# Designing a nanobody against urease accessory protein UreD

Target, UreD from Sciscionella (possibly a single domain): MRAEASITARPGALHWSEQPPLTVRRTGSDRCHLVASAGGPLGGDELALSLQVQERPLTFATTAATVVQPGPGPARFRVRAELRDACLNWHAGHTVICADADYRADFAIALTGASRLCLRESLSLGRHGEPGGVARTRIRITVDGAPLLDQQTVLDGADPALCGPAGTAGMRFLSTAVLVGHGDLAIPPATERFAALPLEGPGMQILALGETGRAAEQAIDNALTCVFTKTDPP

Starting nanobody, numbered sequentially along the chain: QVQLQESGGGLVQAGGSLRLSCAASGYTFSIFSMGWYRQAPGKEREFVAAINRNGFKEYADSVKGRFTISRDNAKNTVYLQMNSLKPEDTAVYYCAARLDSFDPTRYWGQGTQVTVSS

Here is the predicted structure of the unmutated complex.
């Protein structure tokens, strides 16, 4: 199945188009949700989302955990966002990568002017008691046309090397945040479960592991509290 | 609608203490980040302290070690315990709420005056 949705946000205007199973709901003046379809994405689905945000903030979130199931091919999710003097807060809920599932996410985000980004994602390798499938995520970010980040991450829940002490140490919940344009940020010290890494330009990537989804997300919440209470204007 | 009401401000001598309270209504208090900001005459509003939904606390450098933020989710109230007060702490203190620490929407109280005499 192939479906596309788009969102255009400008001062005084918020418009969208959608194709099932992609459903967009406005839930606040600056907040939209992508409503999860029944049964979640299957292997072979190709879903695309386009965002254009100009001179305003937008928070884009999901309403519930997304469950990715195996199918005749990979499940693909492509996001393209263009920010012009704008703030995008992308807050995806948990994505569960079931056994034998092949999940591929591709984010392409362009920031121009005084733009800011918080791109947040949470993944679970499998349901309780299973090894999980494969997740491949690519994140590409440009600032004023210059590349800032082009990162590919592959997580294979069946890979013994990934699940050992040098990898996730048996923890199956991963939460990440990518921050761009939020000024100089204090870098918290790394632990076995947490790292904050400066980007080559003005930004940071934060990663947290957890034995529960809540624990991984709490680590990100706490780090973001430090960042945003000092840098956001009132 | 989210409503915030500060109390506990007043006049105090330098070295003294005050405890501010902020009563919240119109939302599910336990899932919000809460914070305190202040504005002295002729200055911009500045961050003082925050506490997120997990109880994690952050402070401005100028108040670290002297001020303590806390929350009581059963009473829908956030507190700011201010010790070792200095004349530089004189300001209107505002309570703020936001759903996430990065949510651009903030809700503000009306403020309470704190005056520290030398």
């Amino acid at each position: 199945m192939r479906a596309e949705a788009s969102i255009t946000a400008r001062p005084g205007a918020l418009h969208w188009s959608e194709q099932p199973p992609l459903t967009v709901r406005r839930t606040g003046s600056d907040r939209c949700h992508l409503v999860a379809s029944a049964g979640g994405p299957l292997g072979g689905d190709e879903l695309a989302l386009s965002l254009q945000v100009q001179e305003r903030p937008l928070t884009f979130a999901t309403t519930a955990a997304t469950v990715v199931q195996p199918g005749p091919g990979p499940a693909r999710f492509r996001v393209r966002a263009e920010l012009r003097d704008a703030c995008l807060n992308w807050h995806a809920g948990h994505t569960v990568i079931c056994a034998d599932a092949d999940y591929r996410a591709d984010f392409a985000i362009a920031l121009t002017g005084a733009s800011r980004l918080c791109l947040r994602e949470s993944l679970s390798l499998g349901r309780h008691g299973e090894p999980g499938g494969v997740a491949r995520t690519r994140i590409r970010i440009t600032v004023d046309g210059a590349p800032l980040l082009d990162q590919q991450t592959v997580l294979d829940g069946a890979d013994p090397a990934l699940c050992g002490p040098a990898g996730t140490a048996g923890m199956r919940f991963l939460s990440t945040a990518v921050l761009v344009g939020h000024g100089d940020l204090a870098i918290p010290p790394a632990t076995e479960r947490f790292a904050a890494l400066p980007l080559e330009g003005p930004g940071m990537q934060i990663l947290a592991l957890g034995e529960t989804g809540r624990a991984a997300e709490q680590a990100i919440d706490n780090a973001l509290t430090c960042v945003f209470t000092k840098t956001d204007p009132p | 609608q989210v409503q915030l009401q500060e109390s506990g401000g007043g006049l105090v001598q330098a070295g003294g203490s005050l405890r501010l309270s902020c009563a919240a209504s119109g939302y599910t208090f336990s899932i919000f980040s809460m914070g305190w900001y202040r504005q002295a005459p002729g200055k911009e509003r500045e961050f003082v302290a925050a506490i997120n939904r997990n109880g994690f606390k952050e402070y401005a450098d100028s108040v670290k070690g002297r001020f303590t933020i806390s929350r009581d989710n059963a009473k829908n109230t956030v507190y700011l315990q201010m010790n070792s007060l200095k004349p530089e702490d004189t300001a209107v203190y505002y309570c703020a709420a936001r759903l996430d620490s990065f949510d651009p929407t903030r809700y503000w109280g009306q403020g309470t005056q704190v005056t520290v005499s030398s």

All structures and effects here came from computer prediction and were not measured.

## CDR2 and CDR3 along the target's helix and strands

The first design changed glutamate 58 to valine and phenylalanine 102 to tyrosine, which was predicted to enhance engagement with the target. In CDR2, Val58 traded a salt bridge with target Lys230 for contact with Thr225, Cys226 and Lys230. In CDR3, Tyr102 still lay against target Asn89, Leu224 and Phe228, and added a hydrogen bond to His91. Its hydroxyl plausibly suited this partly polar patch, though either change could have driven the gain. This became the template.

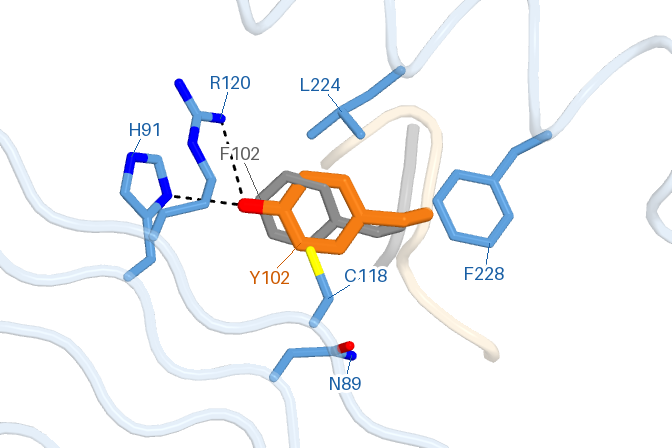
Phenylalanine 102 to tyrosine near target Asn89, His91, Leu224 and Phe228, with the old side chain gray, the new one orange and target residues blue. Each close-up shows one of several predicted models, with close polar atoms joined by dashes; some don't hold up in repeat predictions, and the text doesn't count them.

As for phenylalanine 56 to lysine with arginine 106 to asparagine, predicted binding was far looser than the template's. Binder Phe56 had rested on target Asn222, while Arg106 had formed a salt bridge with target Asp232 and a hydrogen bond to the Pro233 backbone. The variant could not be placed reliably, so its contacts were unknown.

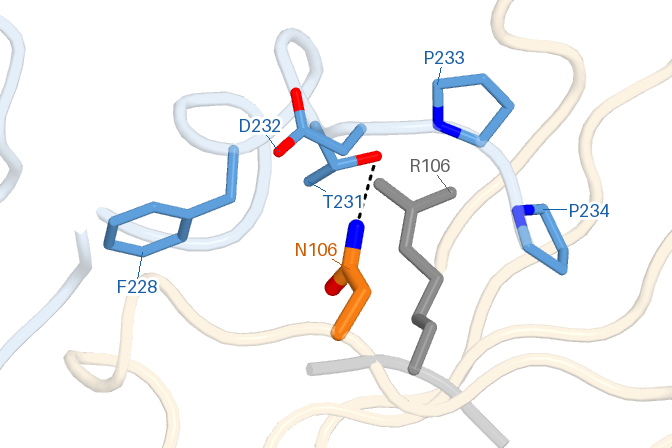
Arginine 106 to asparagine near target Asp232, Pro233 and Pro234.

Carrying serine 33 to alanine and serine 101 to leucine, the binder formed a stronger predicted interaction. Position 33 in CDR1 had no stable target contact either way. Leu101 gave up serine's hydrogen bond to target Thr225 and leaned on Asp221 and Leu224. The binder also shifted, bringing its Phe32 onto target Asp221 and its Arg98 onto Phe228, so the benefit may have come from the new seating. Both changes entered the template.

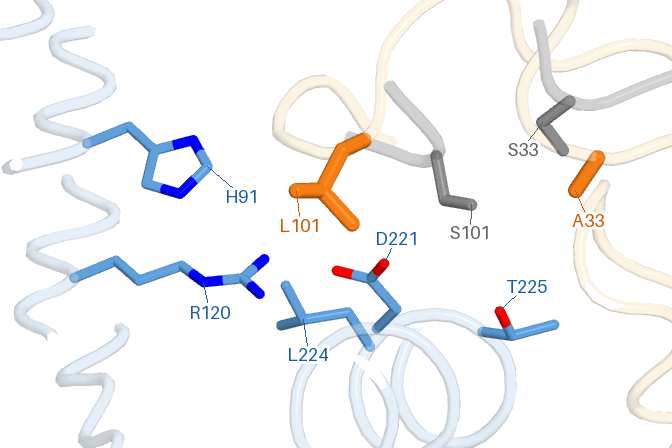
Serine 101 to leucine and serine 33 to alanine, with target Asp221, Leu224 and Thr225.

With asparagine 54 to tyrosine and tyrosine 102 to phenylalanine, engagement was expected to be impaired. Tyr54 extended CDR2's reach from target Gln218 to Arg214 and Asp221. Phe102 lost the hydrogen bond to target His91 and moved toward Leu179, His182 and Phe228 as the pose shifted. The hydroxyl may have helped position the ring, but the bulkier residue at 54 could also have been responsible.

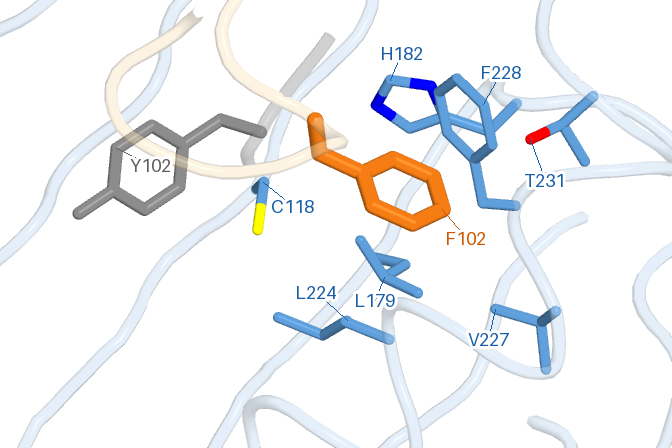
Tyrosine 102 to phenylalanine near target Leu179, His182, Leu224 and Phe228.

## Binder position 56 and the surrounding interface

For phenylalanine 56 to leucine plus arginine 106 to isoleucine, the prediction was much looser binding. Phe56 had covered target Asn222 and Thr225, whereas Leu56 reached only Asn222. Arg106 had bonded to the target backbone at Phe228 and Lys230 and paired with Asp232, while Ile106 merely grazed Pro233. An uncharged hydrocarbon side chain cannot supply those bonds, which probably contributed.

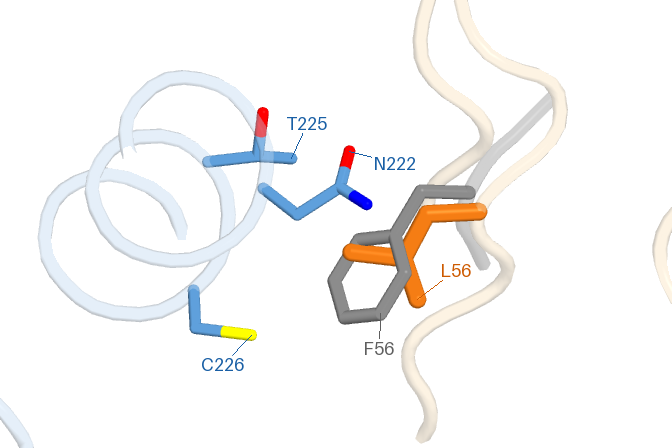
Phenylalanine 56 to leucine near target Asn222, Thr225 and Cys226.

Carrying phenylalanine 56 to glycine and tyrosine 102 to aspartate, the binder had a far weaker modelled interaction than the template. Gly56, with no side chain, hardly reached target Asn222. Asp102 kept a hydrogen bond to target His91 but lost Cys118 and Arg120. That bond evidently could not compensate for removing both rings.

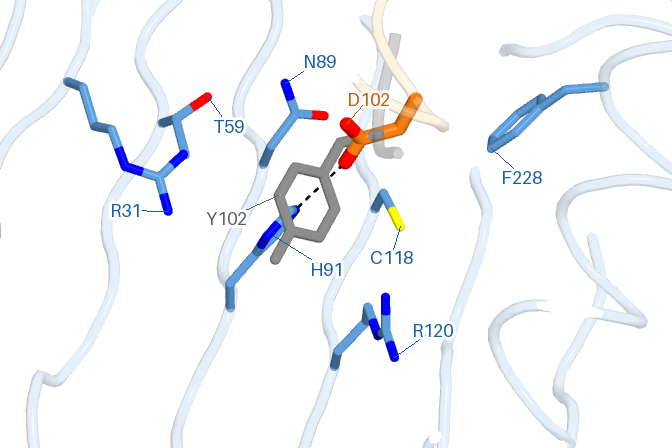
Tyrosine 102 to aspartate near target Asn89, His91, Cys118 and Arg120.

When the binder took on phenylalanine 32 to tyrosine and phenylalanine 56 to valine, predicted engagement fell sharply. Tyr32 lost its hold on target Asp221, and the short Val56 kept Asn222 but not Thr225. The shifted pose also put binder Arg53 near target Arg120, a potentially repulsive pairing of positive charges.

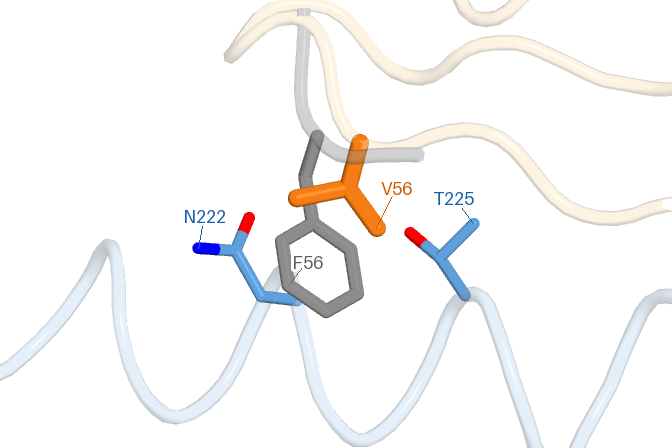
Phenylalanine 56 to valine near target Asn222 and Thr225.

As for phenylalanine 56 to leucine with tyrosine 102 to glutamate, computed binding was much looser. This time Leu56 touched both target Asn222 and Thr225, as phenylalanine had. Glu102 lay against target Asn89, Cys118 and Phe228 without bonding to His91. Placing a charge against partly nonpolar surface may have been costly, and leucine may have fitted less well than a flat ring.

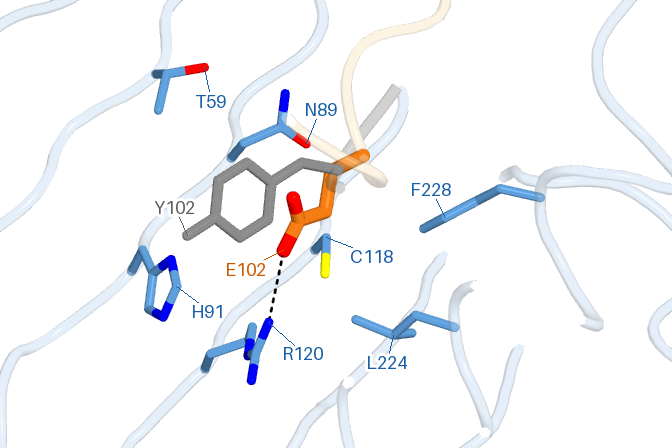
Tyrosine 102 to glutamate near target Asn89, His91, Cys118 and Phe228.

Carrying asparagine 52 to lysine and phenylalanine 56 to tyrosine, the binder was predicted to interact far more weakly. In the template, Asn52 had hydrogen-bonded to target Asn222 and Thr225, the same residues Phe56 covered. The variant had no trustworthy placement. A long, charged lysine may have disrupted that compact arrangement, so tyrosine at 56 could not be judged separately.

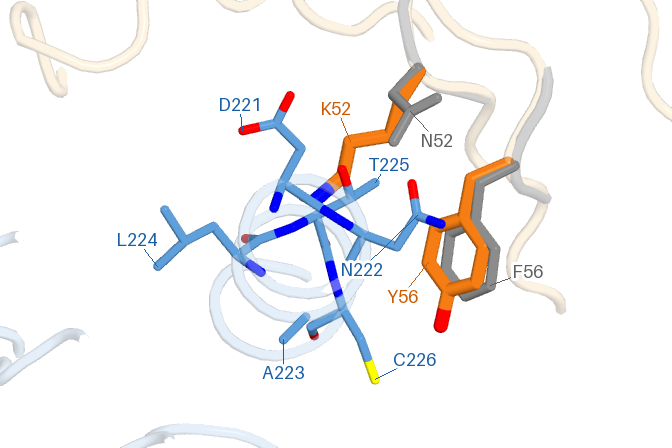
Phenylalanine 56 to tyrosine and asparagine 52 to lysine, overlaid on the earlier design's pose near target Asn222 and Thr225.

## Binder position 101 beside target Leu224

With asparagine 54 to serine and leucine 101 to isoleucine, engagement was expected to be poorer than the template's. Ser54 stayed against target Gln218 and added a hydrogen bond to Asn222. Ile101 kept target Leu224 but exchanged Asp221 for Thr225 and Phe228. The binder shifted, losing its Phe32 contact with target Asp221 and its Arg98 contact with Phe228, which may have outweighed the new bond.

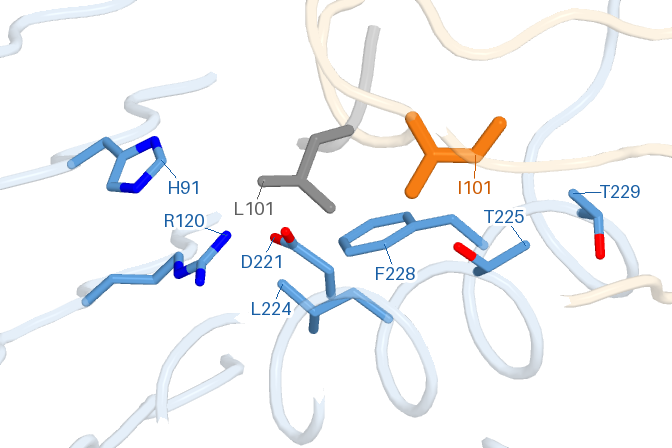
Leucine 101 to isoleucine near target Asp221, Leu224, Thr225 and Phe228.

For phenylalanine 29 to serine together with leucine 101 to serine, the prediction was tighter binding. Neither residue at 29 contacted the target consistently. The restored Ser101 left target Asp221, stayed against Leu224 and hydrogen-bonded to Arg120, while binder Tyr102 gained a hydrogen bond to target Arg31. This became the template. It differed from the first design only at 29 and 33, suggesting an indirect CDR1 effect that direct contacts did not explain.

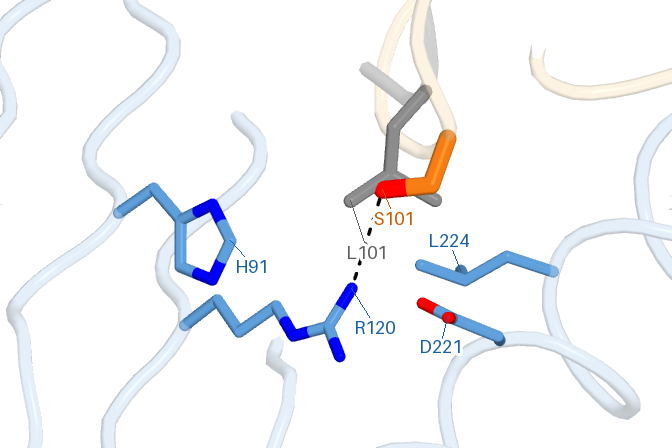
Leucine 101 to serine near target Arg120, Asp221 and Leu224.

## The binder's loops from target Asn222 to Asp232

Carrying asparagine 52 to glutamine and phenylalanine 56 to leucine, the binder had a far weaker predicted interaction than the new template. Asn52 had bonded to target Asn222 and Thr225, with Phe56 against Asn222. Glutamine offers the same amide on a longer arm, which may have spoiled the geometry, but no dependable pose emerged. Leucine at 56 had also appeared in other large losses.

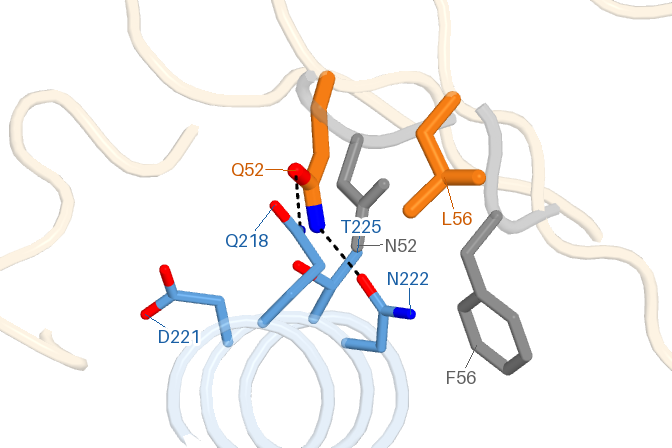
Asparagine 52 to glutamine and phenylalanine 56 to leucine near target Asn222 and Thr225.

When the binder took on phenylalanine 32 to glycine and tyrosine 102 to leucine, modelled engagement was impaired. Gly32 lost the ring's contacts with target Asp221 and Thr225. Leu102 touched target His91, Cys118, Arg120 and Leu224, but could not keep tyrosine's hydrogen bond to Arg31. Binder Arg53 also lost its salt bridge with target Asp221, so the cost was probably spread across the loops.

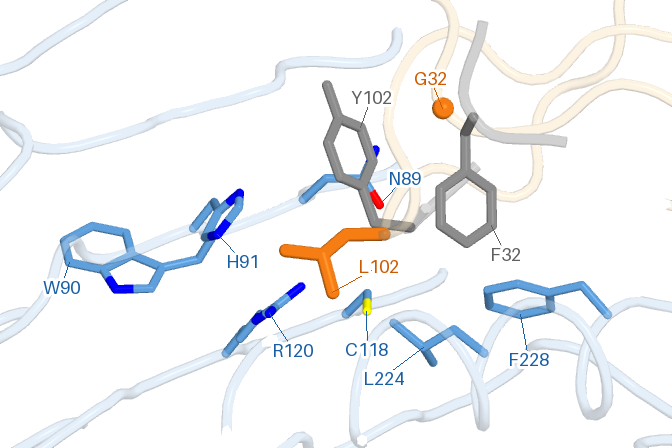
Tyrosine 102 to leucine and phenylalanine 32 to glycine, with target His91, Cys118, Arg120 and Leu224.

As for arginine 98 to histidine with arginine 106 to serine, predicted binding was looser. Arg98 had bonded to the target's Leu224 backbone and rested on Phe228. Arg106 had bonded to target Thr231 and the backbone of Phe228 and Asp232. Neither replacement kept a stable contact, probably because both lacked arginine's reach.

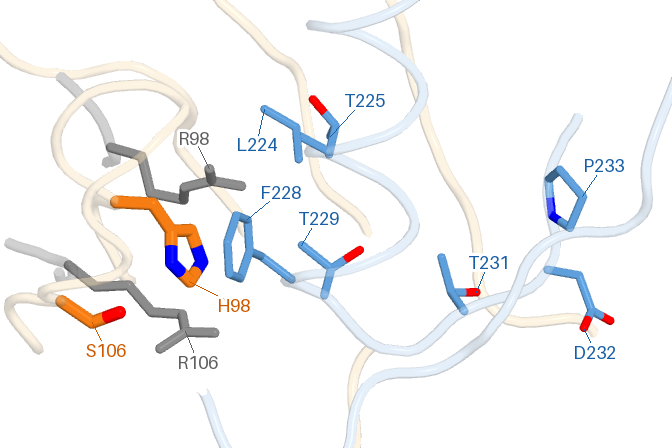
Arginine 106 to serine and arginine 98 to histidine near target Leu224, Phe228, Thr231 and Asp232.

## What UreD wants from a binder

The best design carried phenylalanine 29 to serine, serine 33 to alanine, glutamate 58 to valine and phenylalanine 102 to tyrosine. It was predicted to bind far better than the starting nanobody, with a confidently modelled interface.

Final sequence: QVQLQESGGGLVQAGGSLRLSCAASGYTSSIFAMGWYRQAPGKEREFVAAINRNGFKVYADSVKGRFTISRDNAKNTVYLQMNSLKPEDTAVYYCAARLDSYDPTRYWGQGTQVTVSS

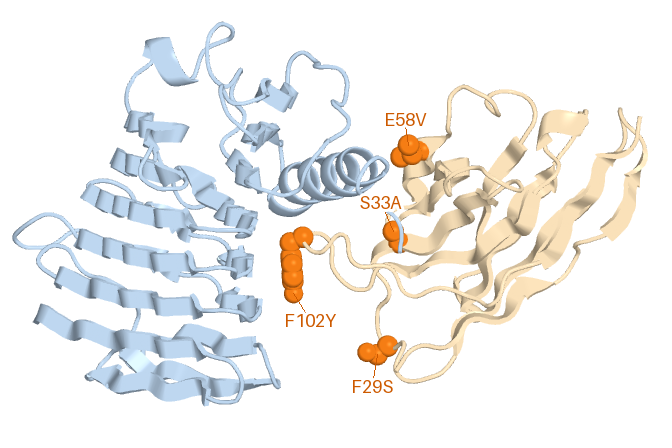
The final complex, with the target pale blue, the binder pale orange and side chains that differ from the start as orange spheres.

Changes always came in pairs, so individual preferences remained inferences. Along the target's helix, the predictions favored a compact amide at binder position 52 bonding to Asn222 and Thr225, phenylalanines at 32 and 56, and valine at 58 against Cys226. Binder Arg53 supplied a positive partner for target Asp221.

Against the target's strands, they favored tyrosine at binder position 102, combining a ring with a hydrogen-bonding tip. Serine sufficed at 101, alongside small CDR1 residues at 29 and 33. Long, hydrogen-bonding arginines at 98 and 106 suited the target backbone from Leu224 to Asp232.

The predictions argued most strongly against replacing binder Phe56, since every design that did so fared far worse. They also discouraged lengthening Asn52, putting an acid at 102, or shortening the arginines at 98 and 106.